User: The target is the PrcB C-terminal domain-containing protein from Anoxybacillus. Every structure and every outcome discussed here is computed; none has been measured in an assay.
Target sequence: MKKWIVMLMSFLLSACGVSKAEKQYAYKEGDQIPYEVVTEEQLPKHMRALYEKQHKQFQTYTVQQDGVTYVVIHLGERKTGGYGVEVIDVRYEKGKAIVSYKERKPAPDAMVTQALTYPKVAIKIKTSVPIEIKKK
Starting nanobody, the first parent sequence: QVQLQESGGGLVQAGGSLRLSCAASGSTSGIILMGWYRQAPGKEREFVAAILNDGEIEYADSVKGRFTISRDNAKNTVYLQMNSLKPEDTAVYYCAVIRNGYSGGQYWGQGTQVTVSS
The first step is a substitution in CDR3, Gln106 to Asn. How does it fare?

Model: It scores below the parent sequence. Numbering simply counts along each chain. In the parent, the binder's Gln106 lies against the target's Val63, and its side chain hydrogen-bonds to the backbone of Gln64. Asn106 keeps both contacts and also rests against Gln64. Elsewhere, the backbone hydrogen bond from the binder's Tyr59 to the target's Lys45 disappears. The contacts around position 106 don't explain the drop. The starting sequence remains the parent.

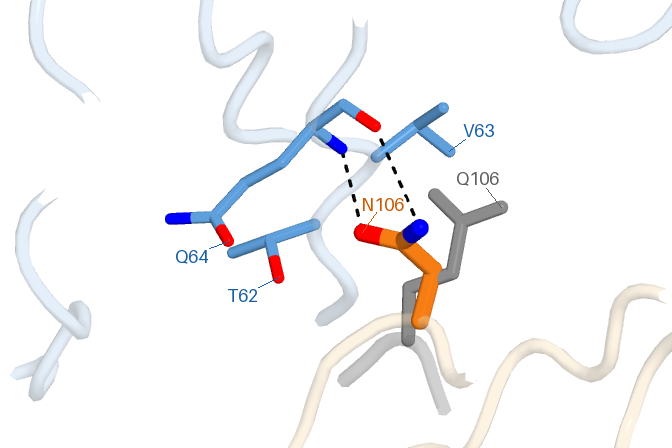
Gln106 (gray) to Asn (orange) in the binder, beside Thr62, Val63 and Gln64 of the target (blue). Here and below, any dashes link polar atoms that lie close in one sampled model; a bond that most other predictions lack is treated as absent in the text.

User: Next, also in CDR3, Tyr102 to Leu. What does that do?

Model: Predicted affinity is higher, so Leu102 joins the parent sequence. Tyr102 sits against the target's Phe58 and Ile133, and its backbone pairs with the backbone of Ile133. Leu102 does all of this too, so the list of contacts doesn't show where the gain comes from. One inference is that a purely nonpolar side chain suits these two nonpolar neighbors better than one carrying a hydroxyl.

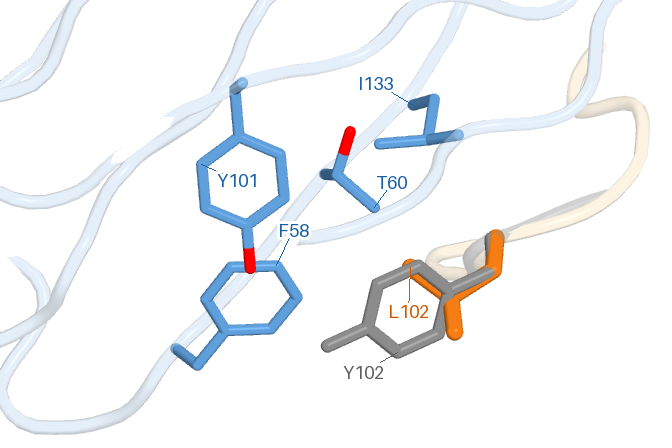
Tyr102 to Leu in the binder, with the target's Phe58, Thr60, Tyr101 and Ile133.

User: The next step makes two substitutions further along the loop, Ser103 to Tyr and Gly104 to Glu. What is the result?

Model: The pair scores below the parent sequence, which stays as it was. Ser103 has only slight contact with the target's Ile131 and Glu132, whereas Tyr103 settles against Glu132. Gly104 starts with backbone hydrogen bonds to Thr62 and Ile131; Glu104 has neither, just glancing contact nearby. Losing those two bonds is a plausible cost, though the step can't separate the two changes.

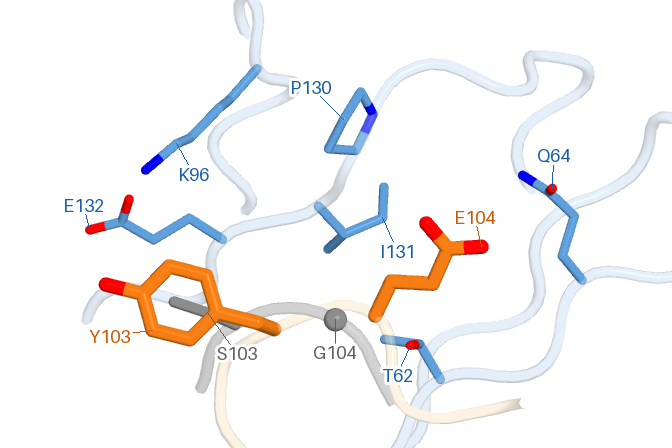
Ser103 to Tyr and Gly104 to Glu in the binder, near the target's Thr62, Gln64, Pro130, Ile131 and Glu132.

User: Now CDR1, with Ser29 to Phe. Does it matter?

Model: Yes, predicted affinity is lower, and Ser29 stays. Neither side chain has a steady contact with the target. The one recorded change is at a distance, where Tyr59 again loses its backbone hydrogen bond to the target's Lys45. That may contribute, but the contacts give no firm explanation.

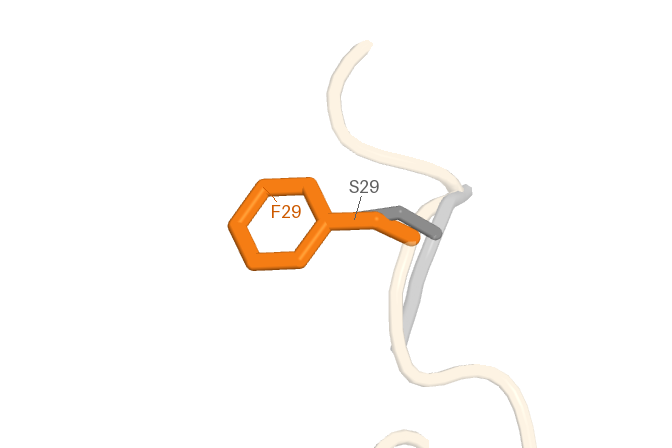
Ser29 to Phe in the binder, with no target residue close enough to be drawn.

User: What about Leu52 to Ala in CDR2 together with Asn100 to Gln in CDR3?

Model: This scores far below the parent sequence, so both substitutions are dropped. Leu52 normally rests against the target's Ala49, Leu50 and Lys53. Asn100 lies against Gln59 while its side chain hydrogen-bonds to the backbone of Thr60. With both changed, the model no longer places either residue reliably against the target. Alanine's smaller side chain may leave the contact at 52 underfilled, but the share of each substitution is unknown.

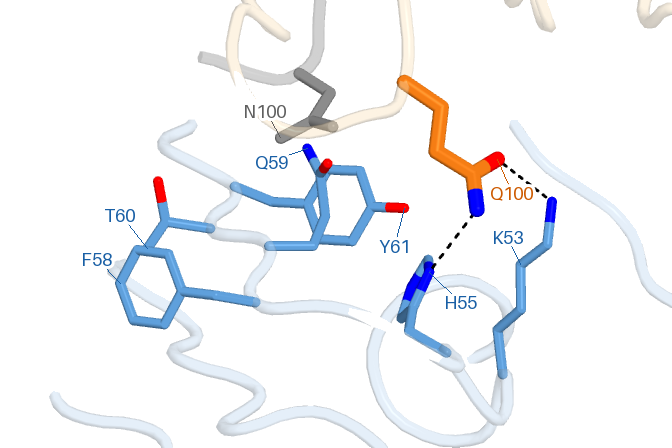
Asn100 to Gln in the binder, near the target's Lys53, Phe58, Gln59, Thr60 and Tyr61.

User: The next pair is Ile32 to Leu in CDR1 and Gly105 to Ser in CDR3. Where does it land?

Model: It scores above the parent sequence, and both substitutions are carried forward. Ile32 touches the target's Leu50, Gln59 and Tyr61; Leu32 keeps Leu50 and Tyr61. Gly105 only grazes Thr62, while Ser105 rests against Tyr61 and Thr62 and its side chain hydrogen-bonds to the backbone of Thr62. Ser103 also gains contact with Glu132. Serine's hydroxyl, which glycine lacks, may help, but the two changes were not tested apart.

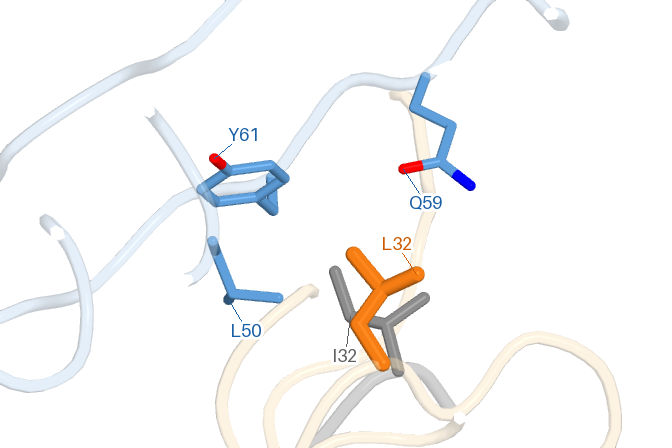
Ile32 to Leu in the binder, with the target's Leu50, Gln59 and Tyr61.

User: Then two substitutions in CDR2, Leu52 to Phe and Asp54 to Asn. How do they do?

Model: Predicted affinity is far lower, and the parent sequence is unchanged. Phe52 still lies against the target's Ala49 and Leu50 but loses Lys53. Asp54 forms a salt bridge with Lys53, while Asn54 has only slight contact there. Leu33 and Ile98 also come away from Leu50. Asn is neutral and can't replace the charge pairing, a likely part of the loss, though Phe52 may share the blame.

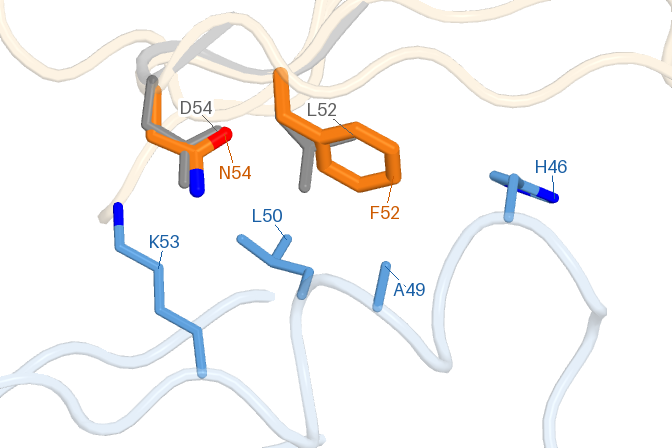
Leu52 to Phe and Asp54 to Asn, with the old binder laid onto the new pose, near the target's His46, Ala49, Leu50 and Lys53.

User: Next come Glu56 to Asp in CDR2 and Asn100 to Val in CDR3. What happens?

Model: The double change scores below the parent sequence and is not kept. Asp56 preserves the salt bridge that Glu56 makes with the target's Lys53. Val100 still rests against Gln59 but gives up the side-chain hydrogen bond to the backbone of Thr60, and a new bond from Ser105 to Thr62 doesn't rescue the score. Valine's nonpolar side chain can't make the missing bond, which probably matters, though a cost from Asp56 can't be excluded.

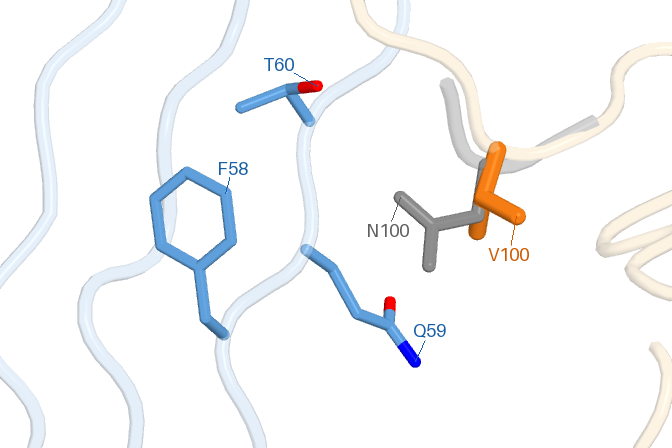
Asn100 to Val in the binder, with the target's Phe58, Gln59 and Thr60.

User: Still in CDR2, how does Ile57 to Thr compare?

Model: It scores about level with the parent sequence, so Ile57 is retained. Neither residue has a steady contact with the target. Even so, Leu33 loses its contacts with His46 and Leu50, and Ile98 loses Leu50. Those losses would suggest a lower score, so the contacts don't account for this result.

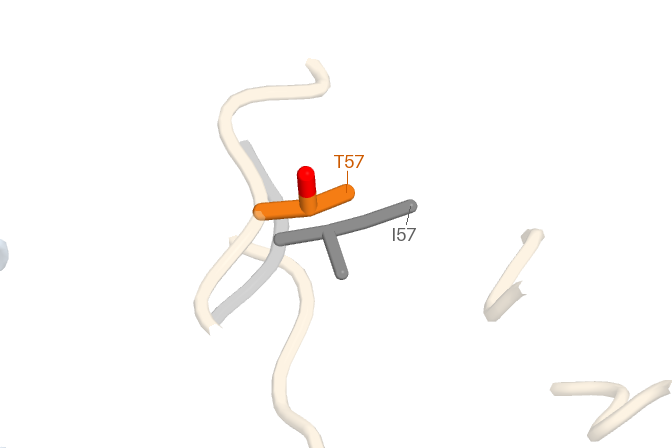
Ile57 to Thr in the binder, with no target residue close enough to be drawn.

User: And Leu33 to Met in CDR1 with Ser103 to Asp in CDR3?

Model: Predicted affinity is essentially unchanged, and the parent sequence stands. Met33 rests against the target's His46 and Leu50 just as Leu33 does. Asp103 swaps the contact with Glu132 for a slight one with Ile131, and Ser105 loses Tyr61 and its side-chain bond to the backbone of Thr62. Methionine, also nonpolar, seems a workable stand-in for leucine at 33, as far as a paired test can show.

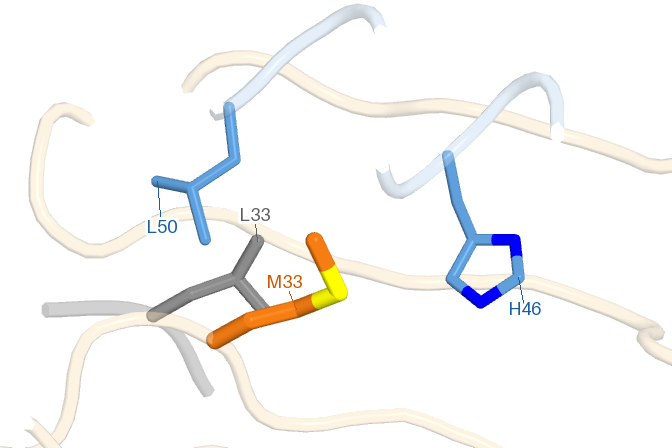
Leu33 to Met in the binder, beside the target's His46 and Leu50.

User: The following step pairs two CDR2 substitutions, Leu52 to Gly and Tyr59 to His. What is its outcome?

Model: It scores below the parent sequence, and neither change is adopted. Gly52 has no steady contact in place of Leu52's hold on the target's Ala49, Leu50 and Lys53. His59 only grazes Lys45, without Tyr59's backbone hydrogen bond. Glu58 gains a salt bridge with Lys45, while Ile98 loses Leu50. Glycine has no side chain to cover the nonpolar patch, a likely reason for the drop, but His59 may contribute.

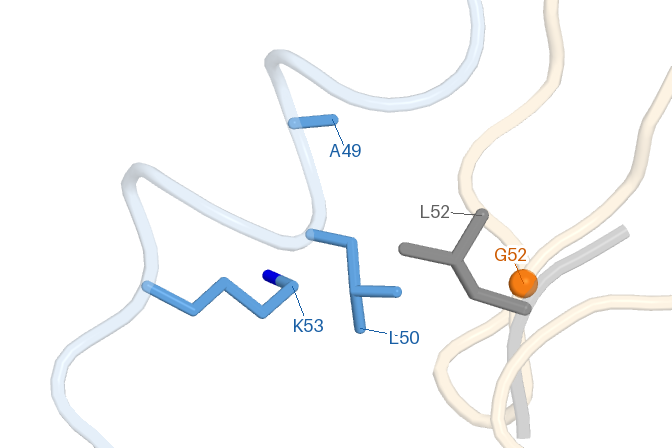
Leu52 to Gly in the binder, near the target's Ala49, Leu50 and Lys53.

User: What if Tyr59 becomes Leu and Gly104 becomes Tyr?

Model: The score is about the same, so the parent sequence is kept. Leu59 has no steady contact and loses the backbone hydrogen bond to the target's Lys45. Tyr104 rests against Pro130, where Gly104 had only a light touch on Ile131. Leu33 loses His46, and Ser103 loses Glu132. The new contact with Pro130 may offset these losses.

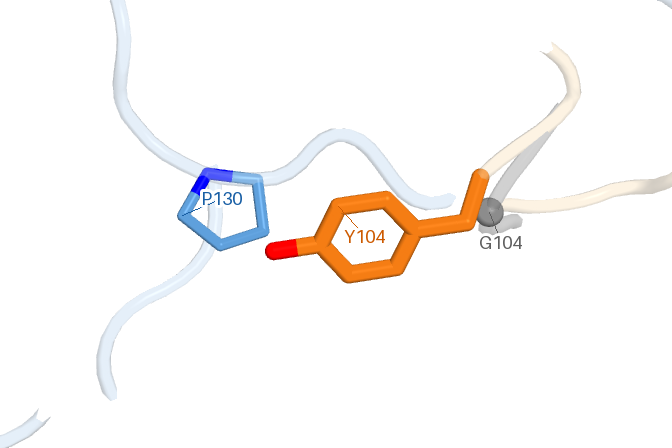
Gly104 to Tyr in the binder, beside the target's Pro130.

User: Back in CDR3, Leu102 to Lys comes with Gln106 to Leu. How does this pair rank?

Model: It falls far below the parent sequence and is set aside. Lys102 keeps the backbone pairing with the target's Ile133 but loses the side-chain contacts with Phe58 and Ile133. Leu106 still touches Val63 but no longer hydrogen-bonds to the backbone of Gln64, and Ser103 loses Glu132. A charged lysine is a poor match for Phe58 and Ile133, a likely contributor, though Leu106 changes at the same time.

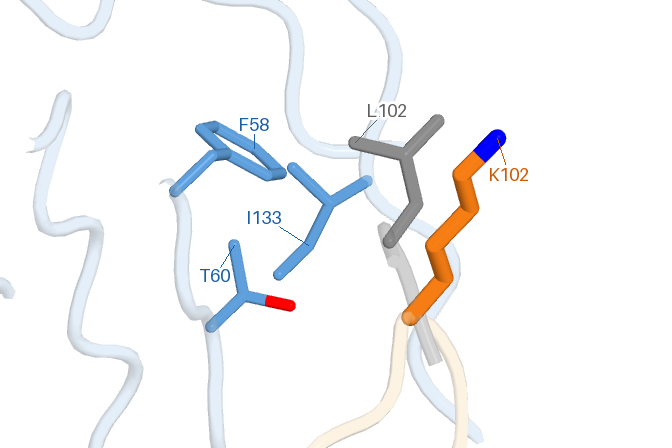
Leu102 to Lys in the binder, with the target's Phe58, Thr60 and Ile133.

User: Next, Leu33 to Tyr in CDR1 and Gly101 to Thr in CDR3. Which way does it go?

Model: Predicted affinity is far lower, and the parent sequence holds. Tyr33 stays against the target's His46 but loses Leu50. Thr101 keeps the backbone hydrogen bonds that Gly101 makes with Thr60. Tyrosine is bulkier and more polar than leucine, which may suit the spot beside Leu50 less well, but an effect of Thr101 can't be ruled out.

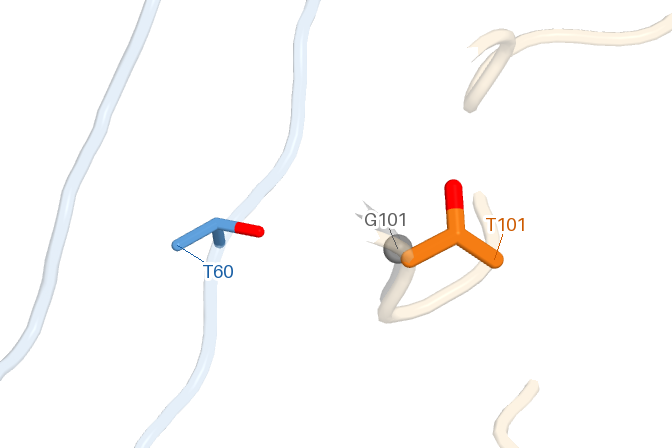
Gly101 to Thr in the binder, beside the target's Thr60.

User: Now Ser29 to Phe and Gln106 to Asn are made together. What is the prediction?

Model: Together they score above the parent sequence, and both are carried forward. Each scored below its parent when tried alone, but those parents lacked Leu32 and Ser105. Phe29 still has no steady contact. Asn106 leaves the target's Val63, rests against Gln64 and bonds to it through its backbone instead of its side chain. Phe47 gains Lys45, and Ile98 gains His46 and Met47. Ser103 loses Glu132, and Ser105 loses Tyr61 and its bond to the backbone of Thr62. The added contacts of Phe47 and Ile98 may outweigh those losses; neither substitution can be credited alone.

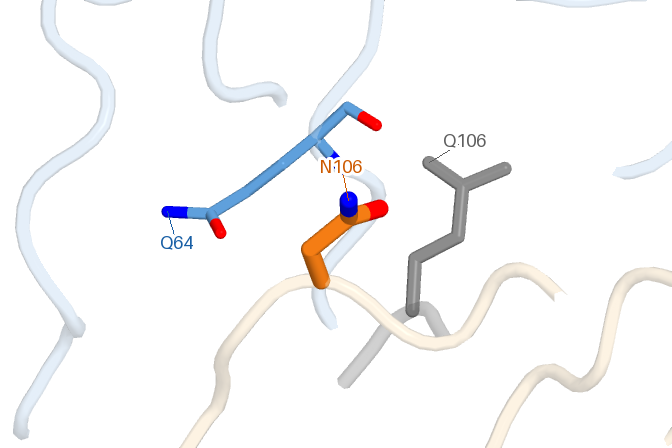
Gln106 to Asn, with the old binder laid onto the new pose, beside the target's Gln64.

User: With Phe29 and Asn106 in the parent, the next step is Leu102 to His and Ser103 to Tyr. How does it score?

Model: Far below the parent sequence, so Leu102 and Ser103 remain. His102 keeps contact with the target's Phe58 and the backbone pairing with Ile133 but loses its side-chain contact with Ile133. Tyr103 gains a firmer hold on Glu132, and Ser105 gains a backbone hydrogen bond to Thr62. Histidine is more polar than leucine and probably suits Ile133 less well, though Tyr103 may add to the loss.

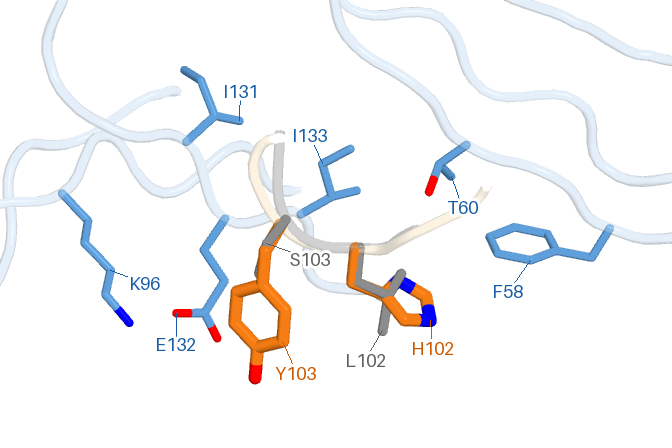
Leu102 to His and Ser103 to Tyr in the binder, near the target's Phe58, Glu132 and Ile133.

User: That was the last step. Which sequence is best overall?

Model: The best is the parent of that last step, with Phe29, Leu32, Leu102, Ser105 and Asn106. Its predicted affinity is far higher than that of the starting nanobody.
Final sequence: QVQLQESGGGLVQAGGSLRLSCAASGSTFGILLMGWYRQAPGKEREFVAAILNDGEIEYADSVKGRFTISRDNAKNTVYLQMNSLKPEDTAVYYCAVIRNGLSGSNYWGQGTQVTVSS

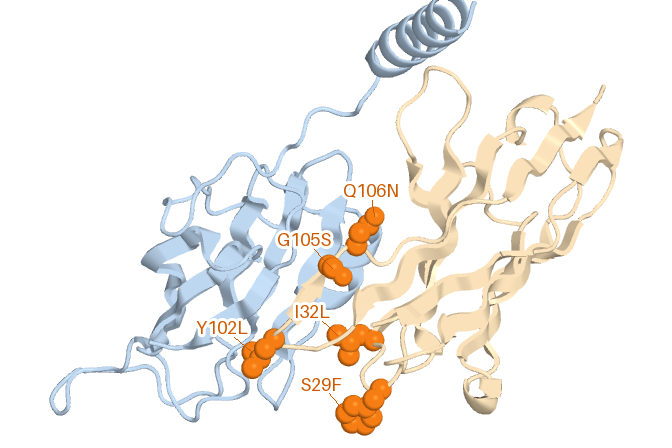
The whole final complex, target in pale blue and binder in pale orange, with the side chains that differ from the start as orange spheres.

User: So what does this target want from a binder?

Model: The predictions favor nonpolar side chains against the target's helix. Leu52 covers Ala49 and Leu50, and Ala, Phe and Gly there all came with lower scores, each alongside a second change. Position 33 appears to accept Leu or Met, while Tyr came with a large loss. Leu32 and Ile98 add to this patch.

At 102, facing Phe58 and Ile133, Leu is favored over Tyr, the one comparison made in isolation; Lys and His both came with large losses in pairs. Acidic residues at 54 and 56 suit the positive Lys53, and removing the charge at 54 looks risky.

Along the target's strand, a polar Asn100 that can bond to the backbone of Thr60 is favored over Gln or Val, again judged only from pairs. Position 106 depends on context: Asn scores lower alone in the starting design but higher alongside Phe29 in the later one. Backbone pairing by residues 101, 102 and 104 with Thr60, Ile133 and Ile131 is worth preserving, although keeping it did not save every variant.

What to avoid, on these predictions, is charge or added polarity at 102, lost bulk at 52, and judging a substitution by its contacts alone.